The target was large ribosomal subunit protein bL17 from Shewanella loihica.

Target sequence: MRHRKSGRQLNRNSSHRQAMFRNMASSLVRHEVIKTTVAKAKELRRVVEPLITLAKSDSVANRRLAFARTRDAEVVGKLFNELGPRYQERPGGYTRILKCGLRTGDKAPMAYIELVGRPEAAEAVEEAAE

Starting minibinder sequence: MLSEKEKEIYRKLIEKMKKSNSFLEVLEDLIEAGVLPKNIDVDPKGSTEFLKKVYRQMEEGLKQ

The predicted pose of the binder on its target:
């Protein structure tokens, strides 16, 4: 679907889509790894990475803008208190996507999407060695 | 039983896991090396416990 070529205003479809991606963005920020379709993961990257970039400059104005986009005060808190500082020295590329096969039924191509920068594997290895 | 070639691959993967800051990079490496099937289904909520199990299985293979 091409965003720039529709003869129809996208306001109604855009509202449902915005609500869905708002909820997905909140989930990704909270859990830092989620599973969804490839198409949704790619679009979610475009929603979440600007939020993280915004969070690197902590101000009242920027927190207000992030709340307007997420509608979730806990997510805004994590964005500015944790993620902004985590990615302070990274110019972009805060997410990674890995394709993981087809969903049963409609055969939608599925993917994981994560926020990078967590030493989860290293921590798992350390804990398992105990 | 792992061959000596396979054991070397496991040792390199474990060293990479110890330095990794990406769950998905590790998952992809394990699939490419044949340690995990391409269609592996991992619950994101259980990703840490999943990695612990994989690491323990790899370590057990190295001992044999």

All structures and binding outcomes described here were computed, not measured.

In step 1, the binder edits N21D+S47I outperformed the starting design in silico and gave the new incumbent. In the loop after helix 1, D21 kept the asparagine's backbone hydrogen bonds to target G117 and R118. In helix 3, position 47 traded a hydrogen bond to target E120 for packing against target V33 and Y112. Covering these largely nonpolar side chains with isoleucine was a plausible source of the gain, although this step alone could not separate the edits.

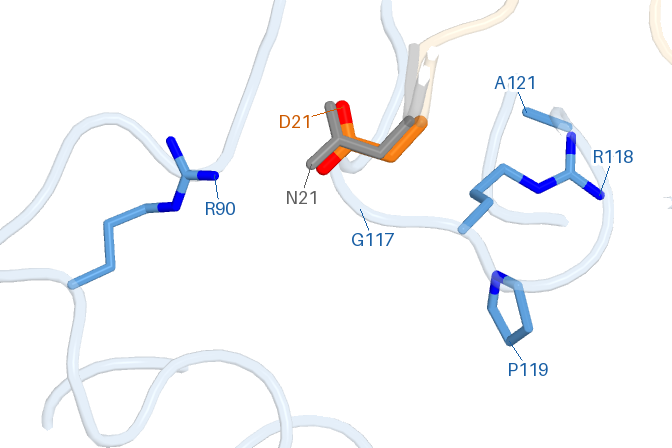
Binder edit N21D near target R90, G117 and R118, with the old side chain in gray, the new one in orange and target residues in blue. In every panel, a dashed line is a polar contact in that particular model; the text goes by what most predictions agree on, which may be fewer bonds.

Step 2, F23K+G46N, performed about level with the incumbent in silico and was not kept. In helix 2, F23 had rested against target R118, E120 and A121, whereas lysine retained only the E120 packing and added a salt bridge there. Its backbone bond to target E114 survived, and binder position 46 made no lasting contact in either form. The charge pair may have offset the lost packing.

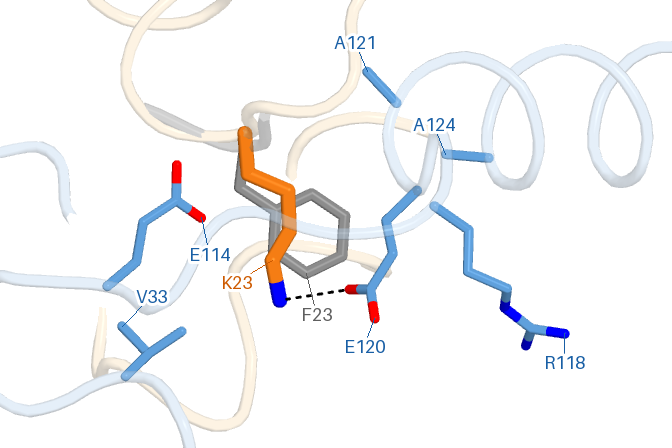
Binder edit F23K beside target E114, R118, E120 and A121.

With S22R+I31M in step 3, the design severely underperformed in silico and was discarded. Loop residue S22 had hydrogen-bonded to target E114, while I31 in helix 2 only grazed target L98. The variant could not be placed reliably on the target, leaving no new contacts to interpret.

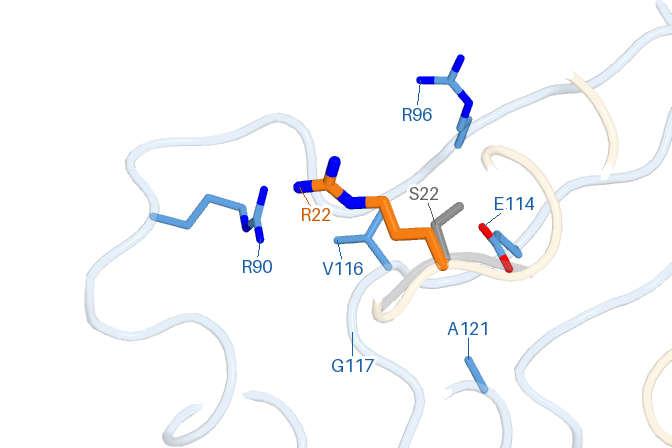
Binder edit S22R with target R90, R96, E114 and V116.

Step 4 introduced I40P, which roughly matched the incumbent in silico and was not retained. This loop position exchanged packing on target Y112 for a backbone hydrogen bond to it, and binder N39 gained contacts with target C100 and G101. Losses elsewhere, including binder D21's bond to target R118, may have cancelled these gains.

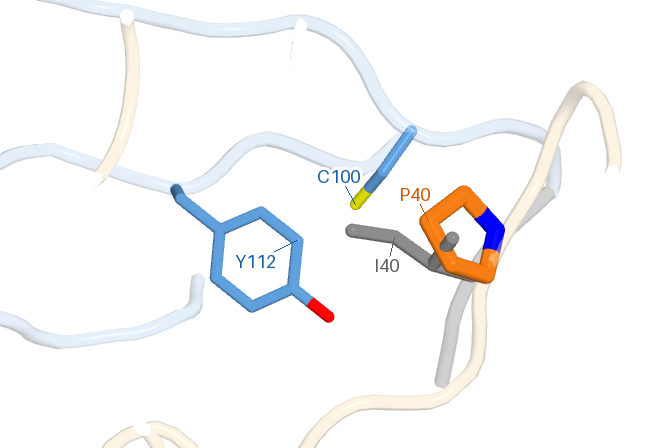
Binder edit I40P next to target C100 and Y112.

In step 5, P44R+T48V underperformed by a wide margin in silico, so the incumbent stood. In helix 3, P44 had nestled against target V33, I34, K35 and Y112, while T48 made only glancing contact with target E120 and A124. No dependable pose emerged. A long, charged arginine probably suited the proline's site poorly, but the valine may also have contributed.

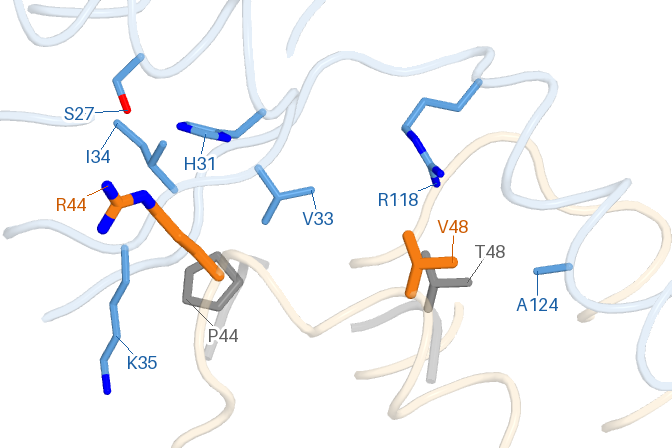
Binder edits P44R+T48V with target V33, I34, K35 and A124.

The reversion D21N, step 6, was on a par with the incumbent in silico, and D21 stayed. Both residues bonded to target G117 and R118 through the backbone, which needs no side-chain charge. Because this variant differed from the start only by S47I, it pointed to the isoleucine as the source of the gain in step 1.

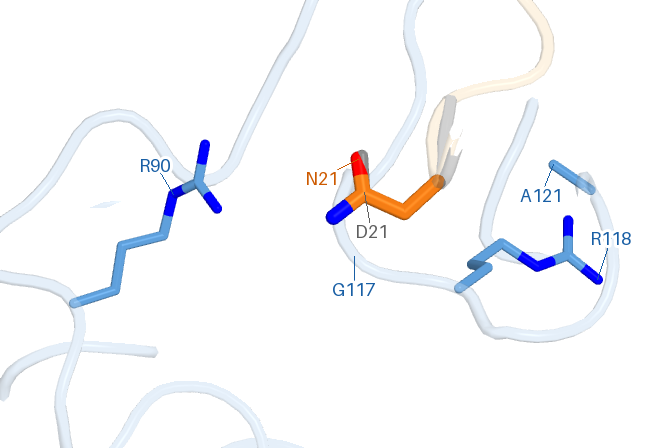
Binder edit D21N near target R90, G117 and R118.

Step 7 combined S22R+Y55G and greatly underperformed in silico; neither edit was kept. It removed both the serine hydroxyl that bonded to target E114 and the helix 3 aromatic ring that lay against target V125, A128 and A129. Glycine also tends to destabilize helices, but the new pose was too uncertain to distinguish these explanations.

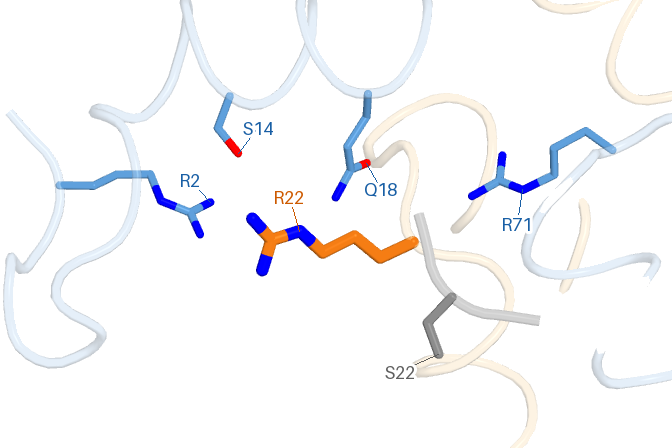
Binder edit S22R, with the old binder laid onto the new pose and target R2, S14, Q18 and R71 drawn.

S22Y+N39M, in step 8, underperformed heavily in silico and was dropped. Again the complex had no trustworthy arrangement. Since binder loop residue N39 had only brushed target C100, suspicion fell mainly on replacing the small S22 with a bulky ring.

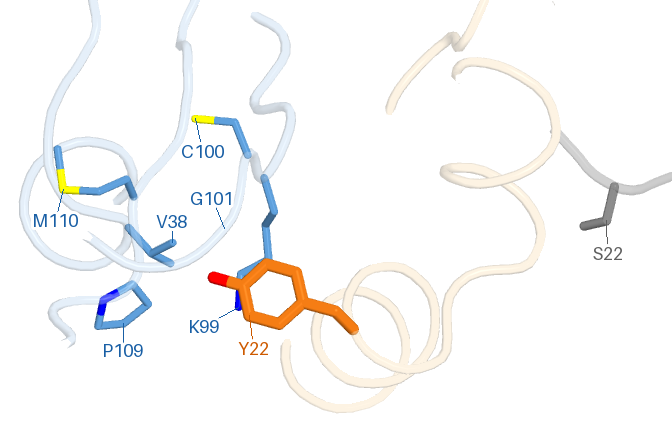
Binder edit S22Y, with the old binder laid onto the new pose and target K99, C100, G101 and M110 drawn.

In step 9, I47P+E60K underperformed the incumbent in silico and was set aside. Proline gave up the isoleucine's packing on target V33 and Y112 and scarcely reached target E120. Binder position 60 had no stable contact before or after. Lost packing, perhaps with distortion of helix 3, was the likelier cause, though the charge reversal was not tested separately.

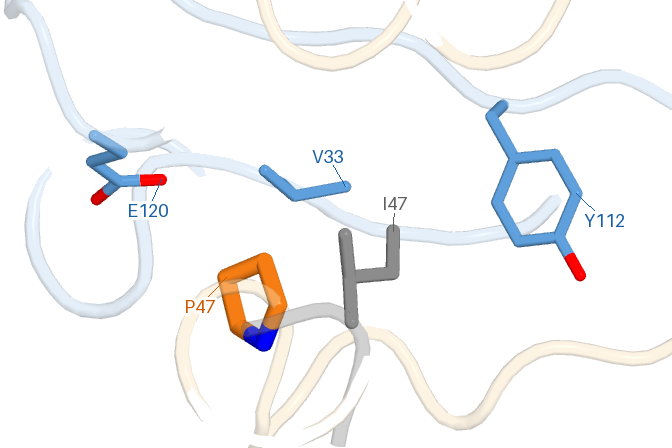
Binder edit I47P with target V33, Y112 and E120.

Step 10, D21N+N39D, left performance in silico essentially unchanged, and the incumbent remained. Binder position 21 kept its backbone bonds to target G117 and R118, and position 39 still only skimmed target C100. Moving a negative charge between these loop sites appeared to matter little.

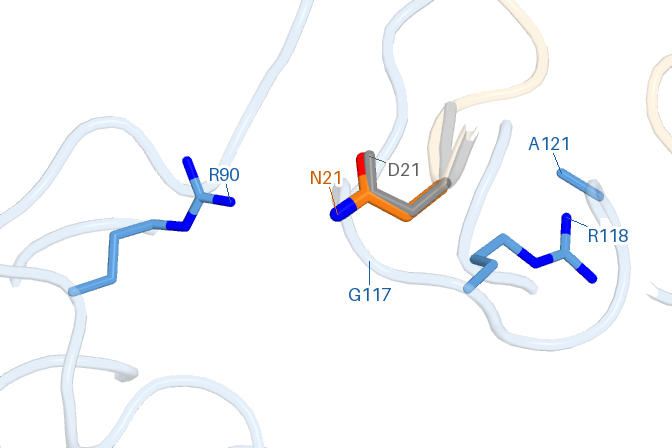
Binder edit D21N alongside target G117, R118 and A121.

The single edit S22K in step 11 drastically underperformed in silico and was rejected. With the serine that bonded to target E114 gone, no reliable pose was found. This substitution alone was therefore enough to disrupt the modelled complex. Although lysine can pair with glutamate, the results with lysine, arginine and tyrosine together suggested a site with room only for a small hydrogen-bonding residue.

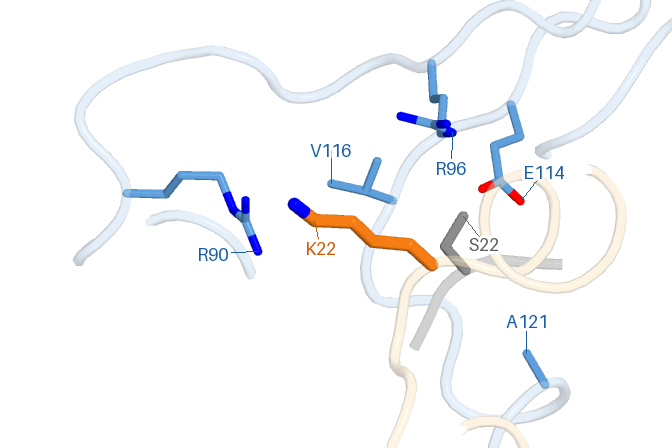
Binder edit S22K among target R90, R96, E114 and V116.

The single edit T48R in step 12 outperformed the incumbent in silico and was carried forward. Where threonine had hardly engaged the target, arginine hydrogen-bonded to the backbone of target E120, packed against target A124 and formed a salt bridge with target E127. Its length and positive charge probably suited this acidic target helix.

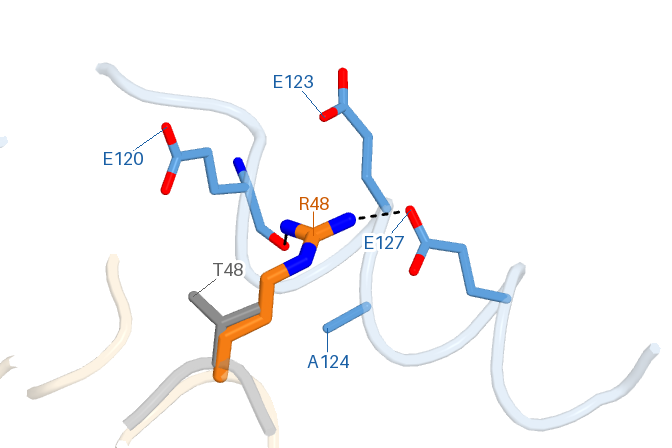
Binder edit T48R facing target E120, E123, A124 and E127.

Step 13 brought F23K+K63E, which outperformed in silico, and both edits joined the incumbent. K23 gave up packing on target A121 and formed a salt bridge with target E120, while binder R48 gained one with target E123 and lost contact with target A124. Position 63, near the end of helix 3, had no persistent contact either way. F23K had brought no gain in step 2, so the benefit could have come from the presence of R48, from K63E, or from the combination.

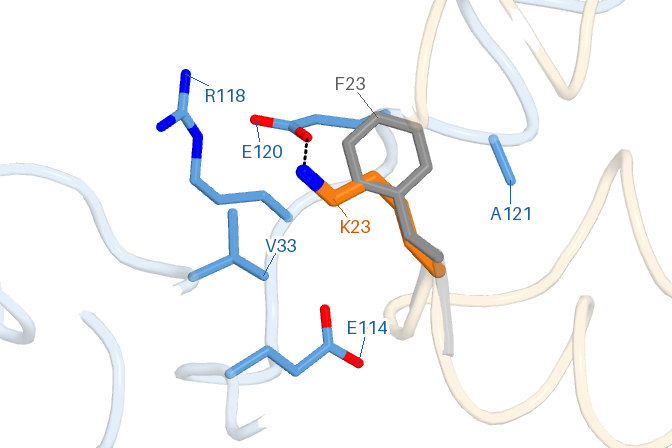
Binder edit F23K near target V33, E114, E120 and A121.

At step 14, I47M+R48N underperformed in silico and was not adopted. Methionine still lay against target Y112, as isoleucine had. Asparagine hydrogen-bonded to target E120 but lacked arginine's salt bridges to target E123 and E127. Their loss was the more likely explanation, consistent with step 12, though the edits were not separated.

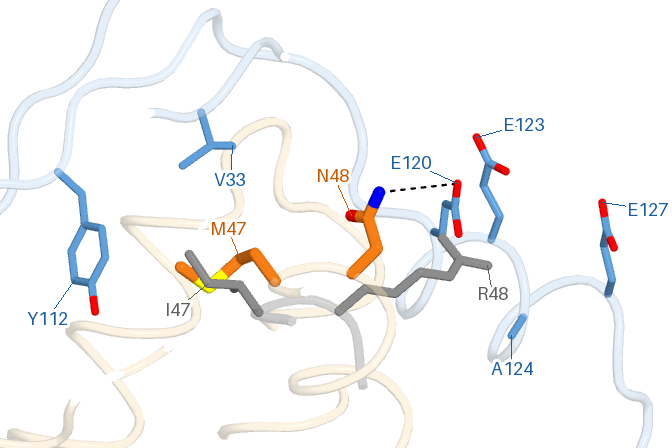
Binder edits I47M+R48N with target Y112, E120, E123 and E127.

D21Q+R56I, step 15, ran about even with the incumbent in silico and did not replace it. Glutamine preserved the backbone bonds to target G117 and R118 and touched target P119, but lost the salt bridge that D21 by then made with target R90. In helix 3, isoleucine met target A128 just as arginine had. Both positions seemed tolerant.

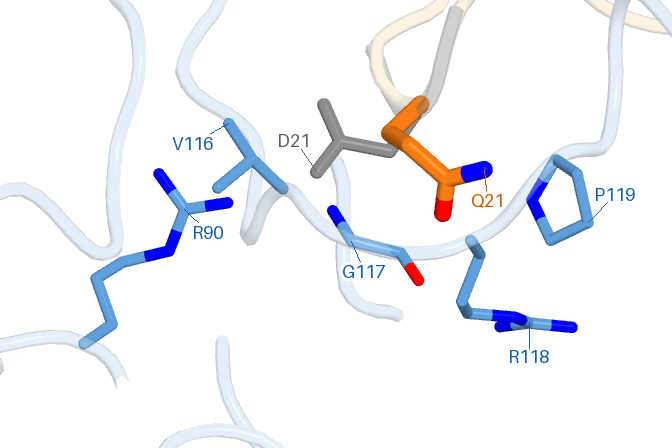
Binder edit D21Q beside target R90, G117, R118 and P119.

In step 16, P44W+I47V strongly underperformed in silico, leaving the incumbent in place. Tryptophan touched target V33 and Y112 but lost proline's contacts with target I34 and K35, and the shorter valine no longer held against target Y112. The large ring may have fitted poorly, though either edit could have contributed.

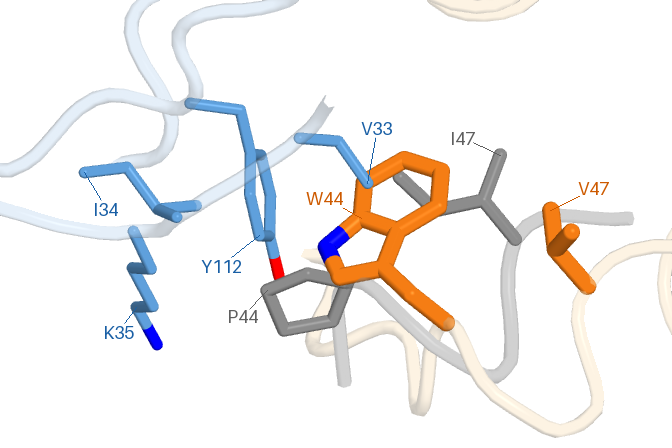
Binder edits P44W+I47V with target V33, I34, K35 and Y112.

The best design was the incumbent from step 13, carrying N21D+F23K+S47I+T48R+K63E. It far outperformed the start in silico, and its interface was predicted with confidence.

Final sequence: MLSEKEKEIYRKLIEKMKKSDSKLEVLEDLIEAGVLPKNIDVDPKGIREFLKKVYRQMEEGLEQ

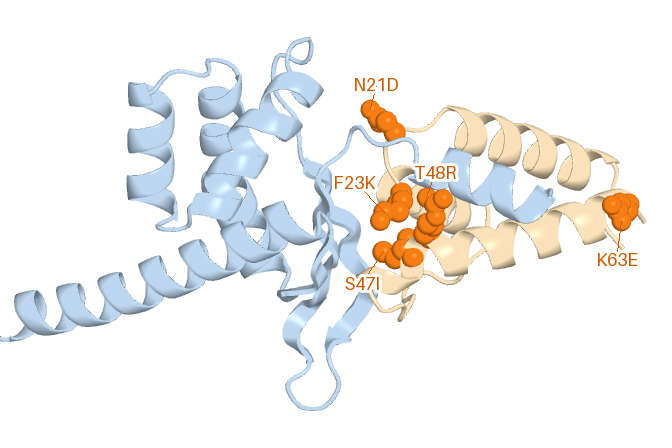
The whole final complex, with the target in pale blue, the binder in pale orange and side chains that differ from the start as orange spheres.

For this target, the predictions favored a small hydrogen-bonding serine at binder position 22, facing target R96 and E114. They also favored a compact proline at 44 and a hydrophobic isoleucine at 47 over the target's V33 and Y112 patch, and a long, positive arginine at 48 reaching target E123 and E127. Lysine at 23 complemented target E120, although its own benefit was unresolved. Binder L24, never edited, packed across target R96 to L98 and Y112 to E114, and binder Y55 covered target V125, A128 and A129, suggesting that both should stay hydrophobic. Binder positions 21, 39, 40 and 56 tolerated some change. The predictions argued most clearly against large residues at 22 and, on the evidence of paired edits, against bulk at 44, proline or valine at 47, short neutral residues at 48 and glycine at 55.